# Nanobody mutations against Rrp4

The target is the S1 motif domain of Rrp4, a component of the RNA-processing exosome of *Methanococcoides burtonii*. The site spans several β-strands, neighboring loops and part of a helix.

Target sequence: GKYIPSRKDFIIVNVIDVTPSNWIMETGSPYDGLLHVSEFPKRVDSSEMRKFMDVGDCVIVRVKDVSKAMKVELSMR

Starting nanobody: QVQLVESGGGLVQAGGSLRLSCAASGFTDDGYVTAWFRRAPGKEREFVAAINSGGDFIYYTDSVKGRFTISRDHAKNTVSLQMNSLRPEDTAVYYCARDLRAVHSIQAEKYDYWGQGTRVTVSA

Computed backbone of the complex, before any changes:
């Protein structure tokens, strides 16, 4: 079967969109990943999001939580 | 002024072990990521492993998972890569790199600071 994200997994994701408070990630699964700015290890203002990560970047994240709405909360903490 | 220096490379037979070290000097930032990349002859650099400055966010590429261990000594500002059960396909120049933004990238072009590399040769 396909990979399904599980809490505490470390996975490689790529950025597919940037909002004022979240990076949206392709996870390689049916679930989109959301990395909220509070889960980034440095302080990031909404205008600085793309300075740290932008569309196309490939990064390592930890799965923080998985919702039944096919969303995955991610962390870099 | 800032510098990363790798050491510990050499020649070893398959099944053997080596320990690489990456010594950092001149850096004043906290909240960074140190990564090991490697480049086999005729190939591009590939991601091997990464560790954050706190030592609590660690990742390995699949081909080395279970065989390599990344660790850090914050007081000595060094990051090490213990390489066990070495295979001929691990033969490469190994580089350490540092990203001060703590982004945890697997892409070599996202790292601004690089060592000169240390050669690892694994013979059959």
């Amino acid at each position: 079967g396909k990979y399904i994200p599980s809490r505490k997994d470390f996975i490689i994701v790529n950025v597919i969109d940037v909002t004022p408070s979240n990076w949206i990630m392709e996870t390689g699964s049916p679930y989109d990943g959301l990395l909220h700015v509070s889960e980034f290890p440095k302080r990031v203002d909404s205008s600085e999001m793309r300075k740290f990560m932008d569309v196309g970047d490939c990064v390592i994240v930890r799965v923080k939580d998985v919702s039944k709405a096919m969303k995955v909360e991610l962390s870099m903490r | 002024q800032v510098q990363l220096v790798e050491s510990g490379g050499g020649l070893v037979q398959a099944g053997g072990s080596l320990r690489l070290s990456c010594a950092a000097s001149g850096f004043t930032d906290d909240g960074y990521v140190t990564a090991w990349f490697r480049r086999a002859p005729g190939k591009e650099r590939e991601f091997v492993a990464a560790i954050n400055s706190g030592g609590d966010f660690i990742y390995y590429t699949d081909s080395v998972k279970g065989r390599f261990t990344i660790s850090r000594d914050h007081a000595k500002n060094t990051v090490s890569l213990q390489m066990n059960s070495l295979r001929p396909e691990d033969t490469a120049v190994y580089y350490c790199a540092r990203d001060l933004r703590a982004v945890h990238s697997i892409q070599a072009e996202k790292y601004d600071y690089w060592g000169q590399g240390t050669r690892v040769t694994v013979s059959a």

Every complex described here is a computed model, and every outcome is a prediction rather than a measurement. Residues are numbered sequentially along each chain, without an antibody scheme. Each mutant is compared with the parent, the best design so far, and only improvements are carried forward.

## I58V

Gain, loss or no change from I58V? Essentially no change is predicted. In CDR2, Ile58 only grazes target Phe10, as does valine, so shortening it probably gives up little.

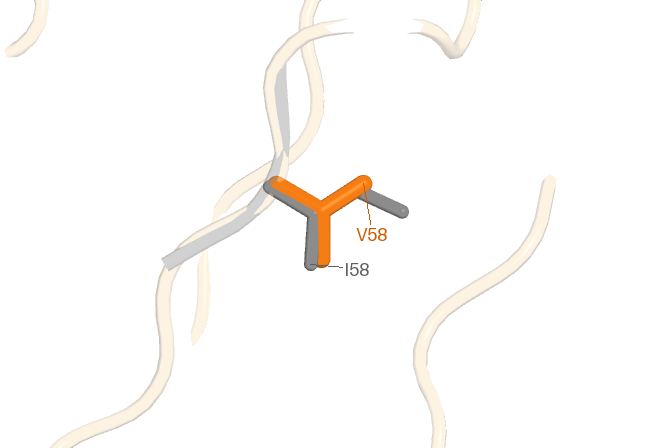
I58V, with the old side chain gray and the new one orange; target residues, blue in close-ups, are too distant to appear. The close-ups each come from a single predicted structure, whose polar contacts are dashed; some don't hold up in repeat predictions, and the text doesn't count them.

## L100Q+H104W+I106G

Is L100Q+H104W+I106G worth synthesizing for tighter binding? No, it is predicted to bind far worse. The parent's CDR3 residues make backbone hydrogen bonds to target Lys42, Ile60 and Cys58, respectively, and His104 and Ile106 also pack against hydrophobic target side chains. The mutant cannot be placed reliably on the target, and no single mutation can be blamed.

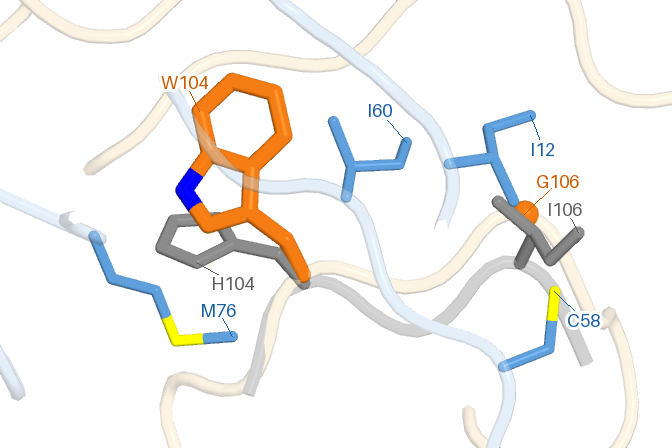
H104W and I106G beside target Ile12, Cys58, Ile60 and Met76.

## I106L

How does I106L change binding? It leaves predicted binding about as is. Like isoleucine, leucine at this CDR3 position rests against target Ile12, Cys58 and Ile60 and pairs its backbone with Cys58. The patch seems to accept either hydrophobic shape.

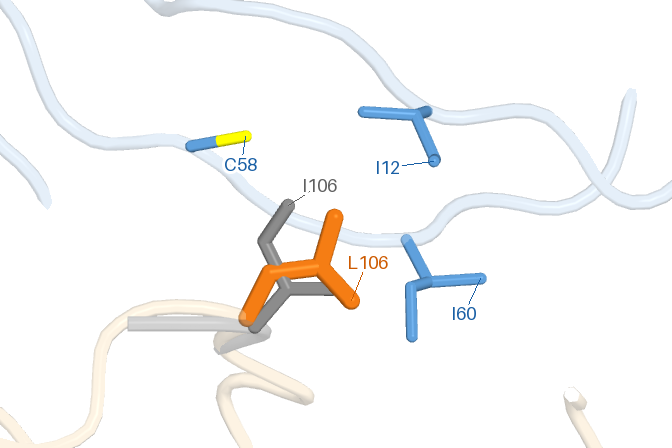
I106L with target Ile12, Cys58 and Ile60.

## I106D

Does I106D bring a gain, a loss or neither? A predicted loss. Aspartate keeps only the contact with target Ile12, and binder His104 and Gln107 lose packing too. A charged group probably pays a price for shedding water beside this nonpolar patch.

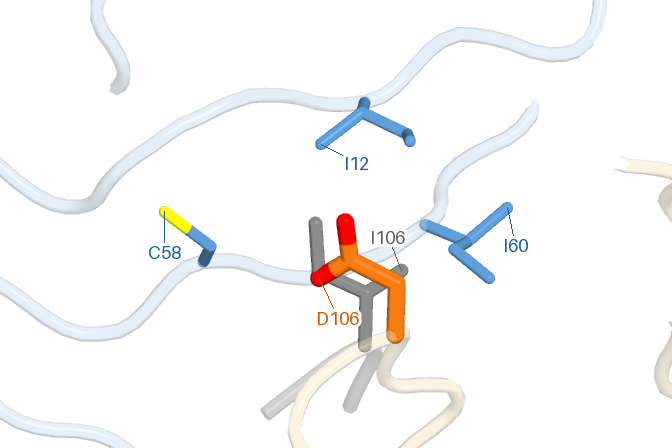
I106D with target Ile12, Cys58 and Ile60.

## R101Q

Is R101Q worth making for higher affinity? Probably not; modeled binding looks unchanged. In CDR3, both arginine and glutamine lie against target Phe52, suggesting that this contact does not require a positive charge.

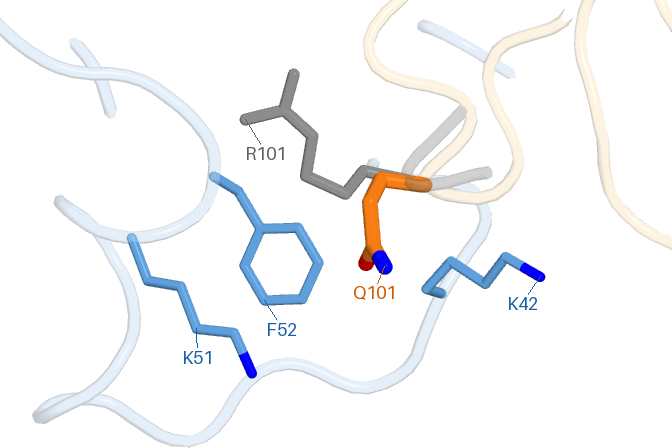
R101Q near target Lys42, Lys51 and Phe52.

## G31I

What does G31I do to binding? It boosts predicted binding and joins the parent. Gly31 in CDR1 offers only a backbone hydrogen bond to target Lys42. Isoleucine instead packs against target Pro41 and Lys42, likely covering nonpolar surface that glycine cannot reach.

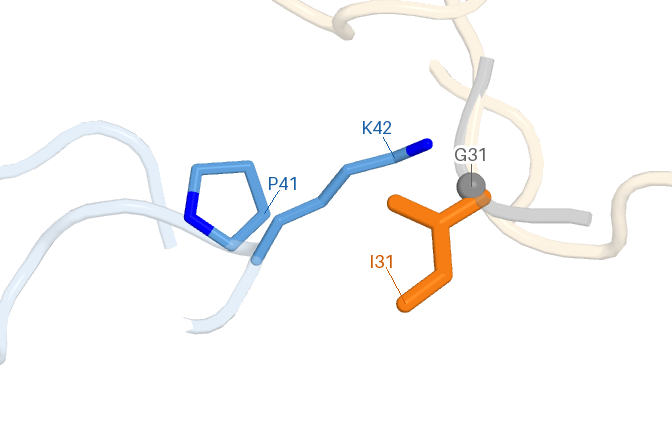
G31I beside target Pro41 and Lys42.

## F57Q+Y59W+A102S

Gain, loss or no change from F57Q+Y59W+A102S? A large predicted loss. In CDR2, Phe57 covers target Phe10, Ile60, Val61 and Met76. Glutamine retains packing on only Phe10 among these, although it reaches target Arg77 and hydrogen-bonds to the Met76 and Arg77 backbones.

Trp59 keeps target Ile60 but loses tyrosine's contacts with Phe10 and Ile12, while CDR3 position 102 stays peripheral. Reduced hydrophobic packing is a plausible cause, but the three effects cannot be separated.

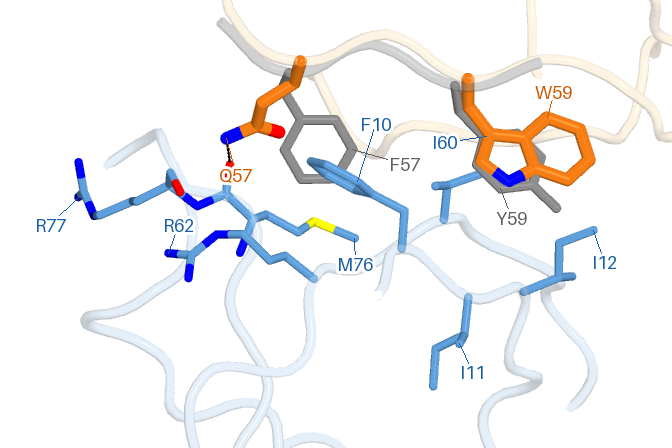
F57Q and Y59W among target residues including Phe10, Ile12, Ile60, Met76 and Arg77.

## K110N

Would K110N be worth synthesizing? No, it is expected to bind worse. Lys110 in CDR3 forms a salt bridge with target Asp57, which the shorter, neutral asparagine hardly reaches. That lost charge pair probably matters, though a backbone hydrogen bond from binder Asp56 to target Arg62 also disappears.

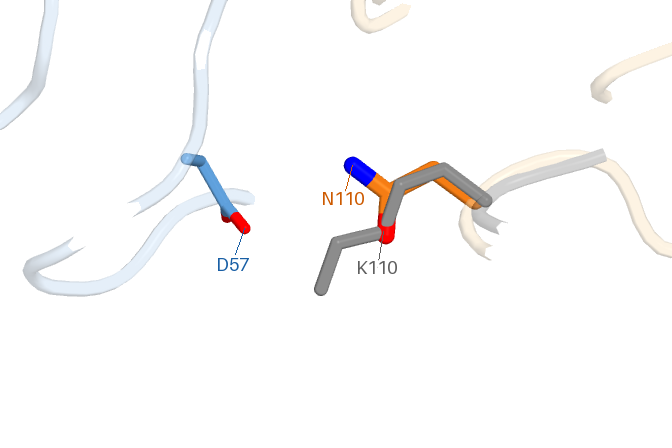
K110N with target Asp57.

## L100E

How does L100E affect binding? Computed binding stays about level. This CDR3 residue hydrogen-bonds to target Lys42 through its backbone, which glutamate does just as leucine does.

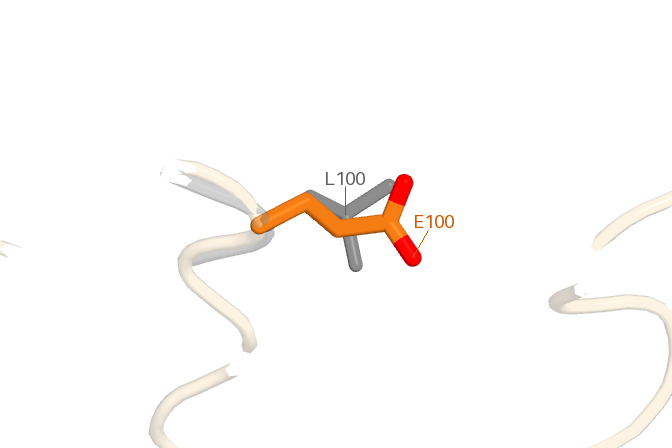
L100E, with no target residue near enough to be drawn.

## S105E

Is S105E a gain, a loss or neither? Neither, by prediction. Glutamate keeps this CDR3 serine's hydrogen bond to the target Cys58 backbone but puts a negative charge beside target Asp57. Binder Arg101 gains a salt bridge to Asp57, while binder Gln107 loses its bond to Cys58. These and other shifts may cancel out.

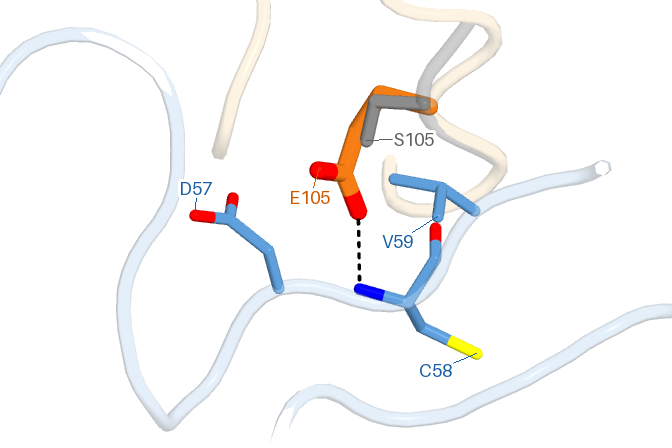
S105E beside target Asp57, Cys58 and Val59.

## Q107W

Is Q107W a candidate for tighter binding? No, predicted binding is weaker. Tryptophan preserves this CDR3 position's packing on target Asp57 and Cys58 but loses glutamine's hydrogen bond to the Cys58 backbone. Extra bulk apparently cannot replace a well-placed amide.

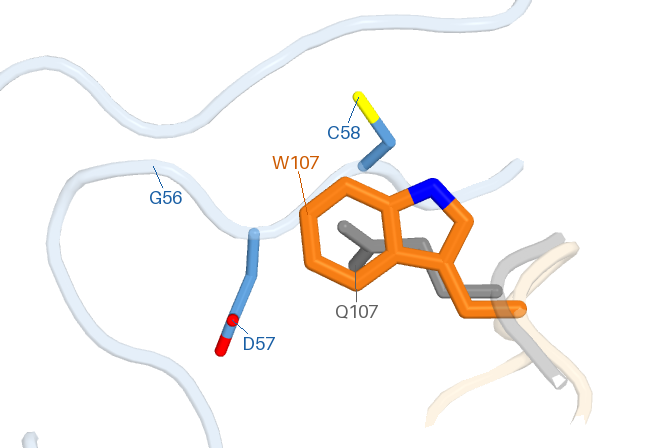
Q107W with target Gly56, Asp57 and Cys58.

## S105Y

How does S105Y change binding? It strengthens modeled binding, so the parent now carries G31I+S105Y. Serine's bond to target Cys58 gives way to tyrosine's bond to the target Phe52 backbone and packing on Val59. The ring likely supplies both reach and nonpolar surface. Binder Val103, His104 and Gln107 also gain contacts with target Val59, Ile60 and Gly56, respectively.

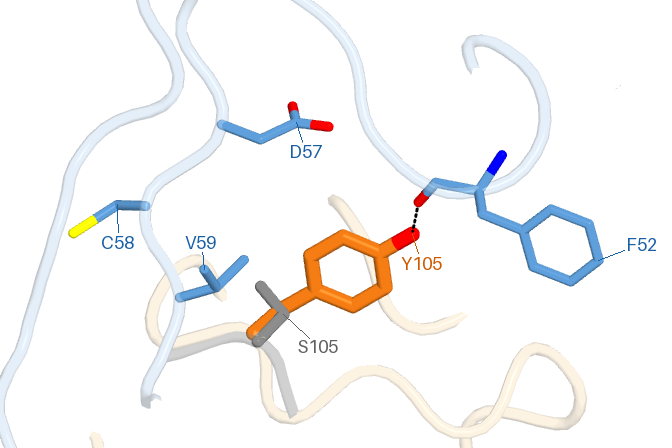
S105Y with target Phe52, Asp57, Cys58 and Val59.

## I106V

Gain, loss or no change from I106V? No real change is expected. Valine is smaller but still hydrophobic, and it retains the packing on target Ile12, Cys58 and Ile60 and the backbone pairing with Cys58.

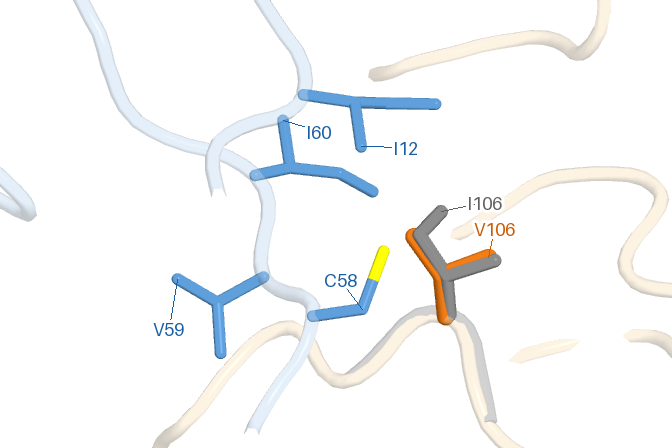
I106V beside target Ile12, Cys58, Val59 and Ile60.

## I31L+Y59F+Y105L

Does I31L+Y59F+Y105L merit synthesis? No, its predicted binding is far worse. Leu31 still touches target Lys42 but loses Pro41 and the backbone bond to Lys42 that Ile31 makes in this parent. Binder Phe59 keeps tyrosine's packing partners. Leu105 contacts target Asp57 and Val59 but lacks the hydroxyl to bond with Phe52. The contacts point toward positions 31 and 105 without isolating either.

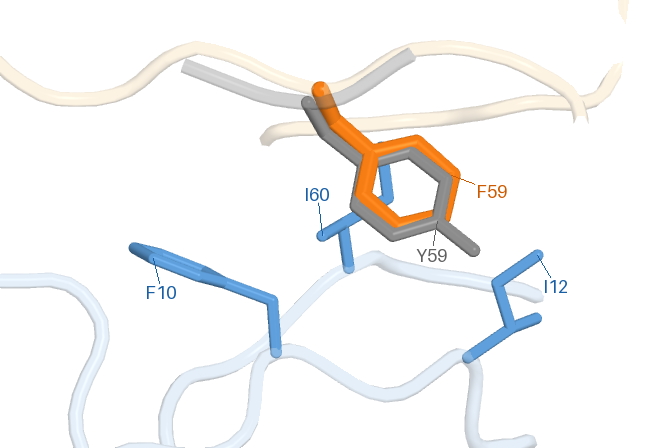
Y59F with target Phe10, Ile12 and Ile60.

## A102G

What does A102G do to binding? It makes little predicted difference. Ala102 in CDR3 merely brushes target Phe40, Pro41 and Lys42, and glycine brushes only Pro41. Binder Ile31 loses its backbone bond to target Lys42 at no evident cost.

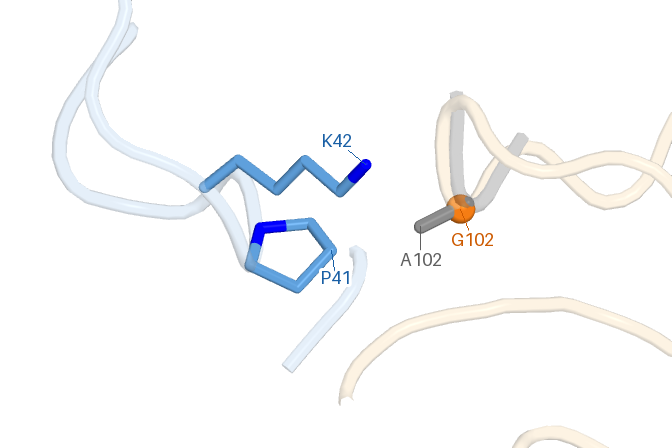
A102G near target Pro41 and Lys42.

## R101D

Does R101D give a gain, a loss or neither? A large computed loss. Aspartate still touches target Phe52, but binder Val103 loses its packing on target Val59, and Gln107 its bond to target Gly56. Since neutral glutamine is tolerated in an earlier parent, the negative charge or shorter side chain may unsettle the loop.

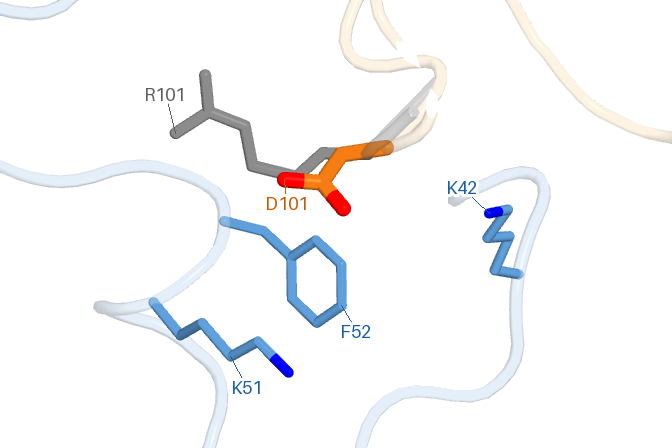
R101D near target Lys42, Lys51 and Phe52.

## Y105M

Is Y105M worth making for tighter binding? No, it is predicted to bind far more weakly. Methionine lies against target Asp57 and Val59 but gives up the hydrogen bond to Phe52. A flexible hydrophobic chain seems a poor substitute for tyrosine's rigid ring and hydroxyl.

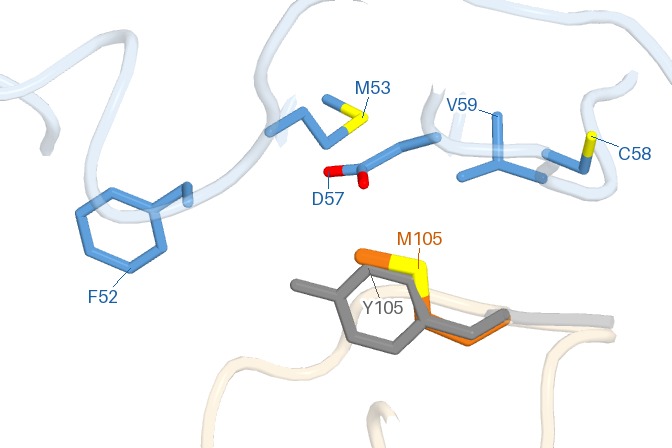
Y105M with target Phe52, Met53, Asp57, Cys58 and Val59.

## A102G+H104P+I106V

How does A102G+H104P+I106V change binding? It improves predicted binding, and all three mutations are kept. Pro104 retains histidine's backbone bond and packing with target Ile60 and adds contact with Met76. Gly102 remains peripheral, and Val106 keeps isoleucine's contacts. Binder Val103 and Tyr105 gain packing on target Phe52 and Asp57, respectively.

A102G and I106V are each neutral alone, which suggests that proline contributes, perhaps by stiffening the loop. H104P is not tested alone, however, so the gain may need the combination.

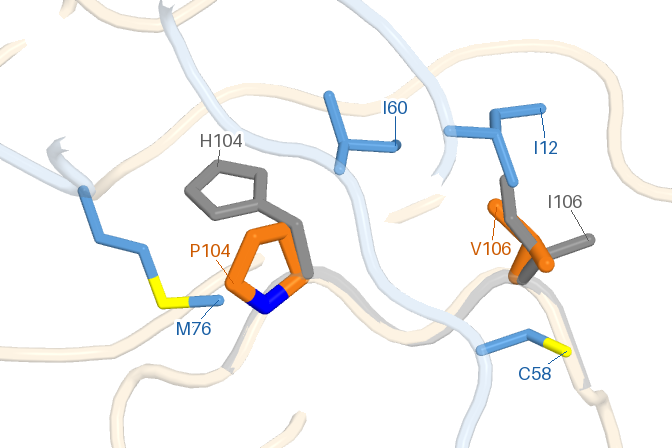
H104P and I106V beside target Ile12, Cys58, Ile60 and Met76.

## G31I+A102G+H104P+S105Y+I106V

This combination is the best design overall. It is predicted to bind far better than the start, and its interface is modeled with confidence.

Final sequence: QVQLVESGGGLVQAGGSLRLSCAASGFTDDIYVTAWFRRAPGKEREFVAAINSGGDFIYYTDSVKGRFTISRDHAKNTVSLQMNSLRPEDTAVYYCARDLRGVPYVQAEKYDYWGQGTRVTVSA

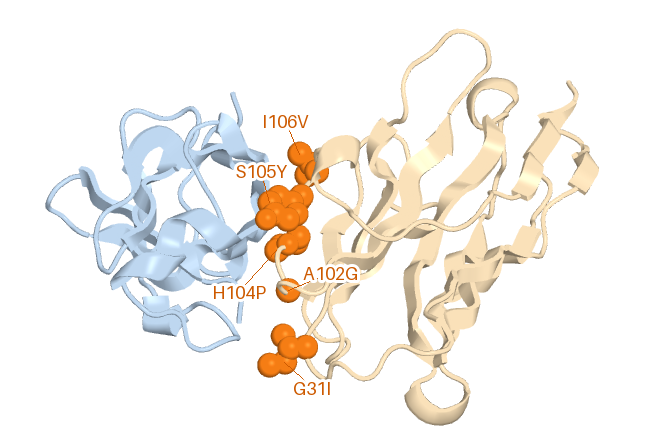
The whole final complex, with the target pale blue, the binder pale orange and side chains that differ from the start as orange spheres.

## What this target wants from a binder

The predictions favor a CDR3 whose backbone pairs with target Ile60 and Cys58 through positions 104 and 106, surrounded by hydrophobic packing. Position 106 accepts isoleucine, leucine or valine, and proline suits 104 in the final combination. Binder Val103 covers target Phe40, Phe52, Met53 and Val59, while the binder's aromatic Phe47, Phe57 and Tyr59 gather around target Ile60.

Around this core, the models prefer isoleucine at binder position 31 for packing, tyrosine at 105 for packing plus a hydrogen bond, glutamine at 107 to bond with the target backbone, and lysine at 110 opposite target Asp57. Binder positions 58, 100 and 102 tolerate the single mutations tried.

The predictions argue against aspartate at 101 or 106, methionine in place of Tyr105, tryptophan at 107 and removal of the charge at 110. They also disfavor combinations that reduce the aromatic packing of CDR2.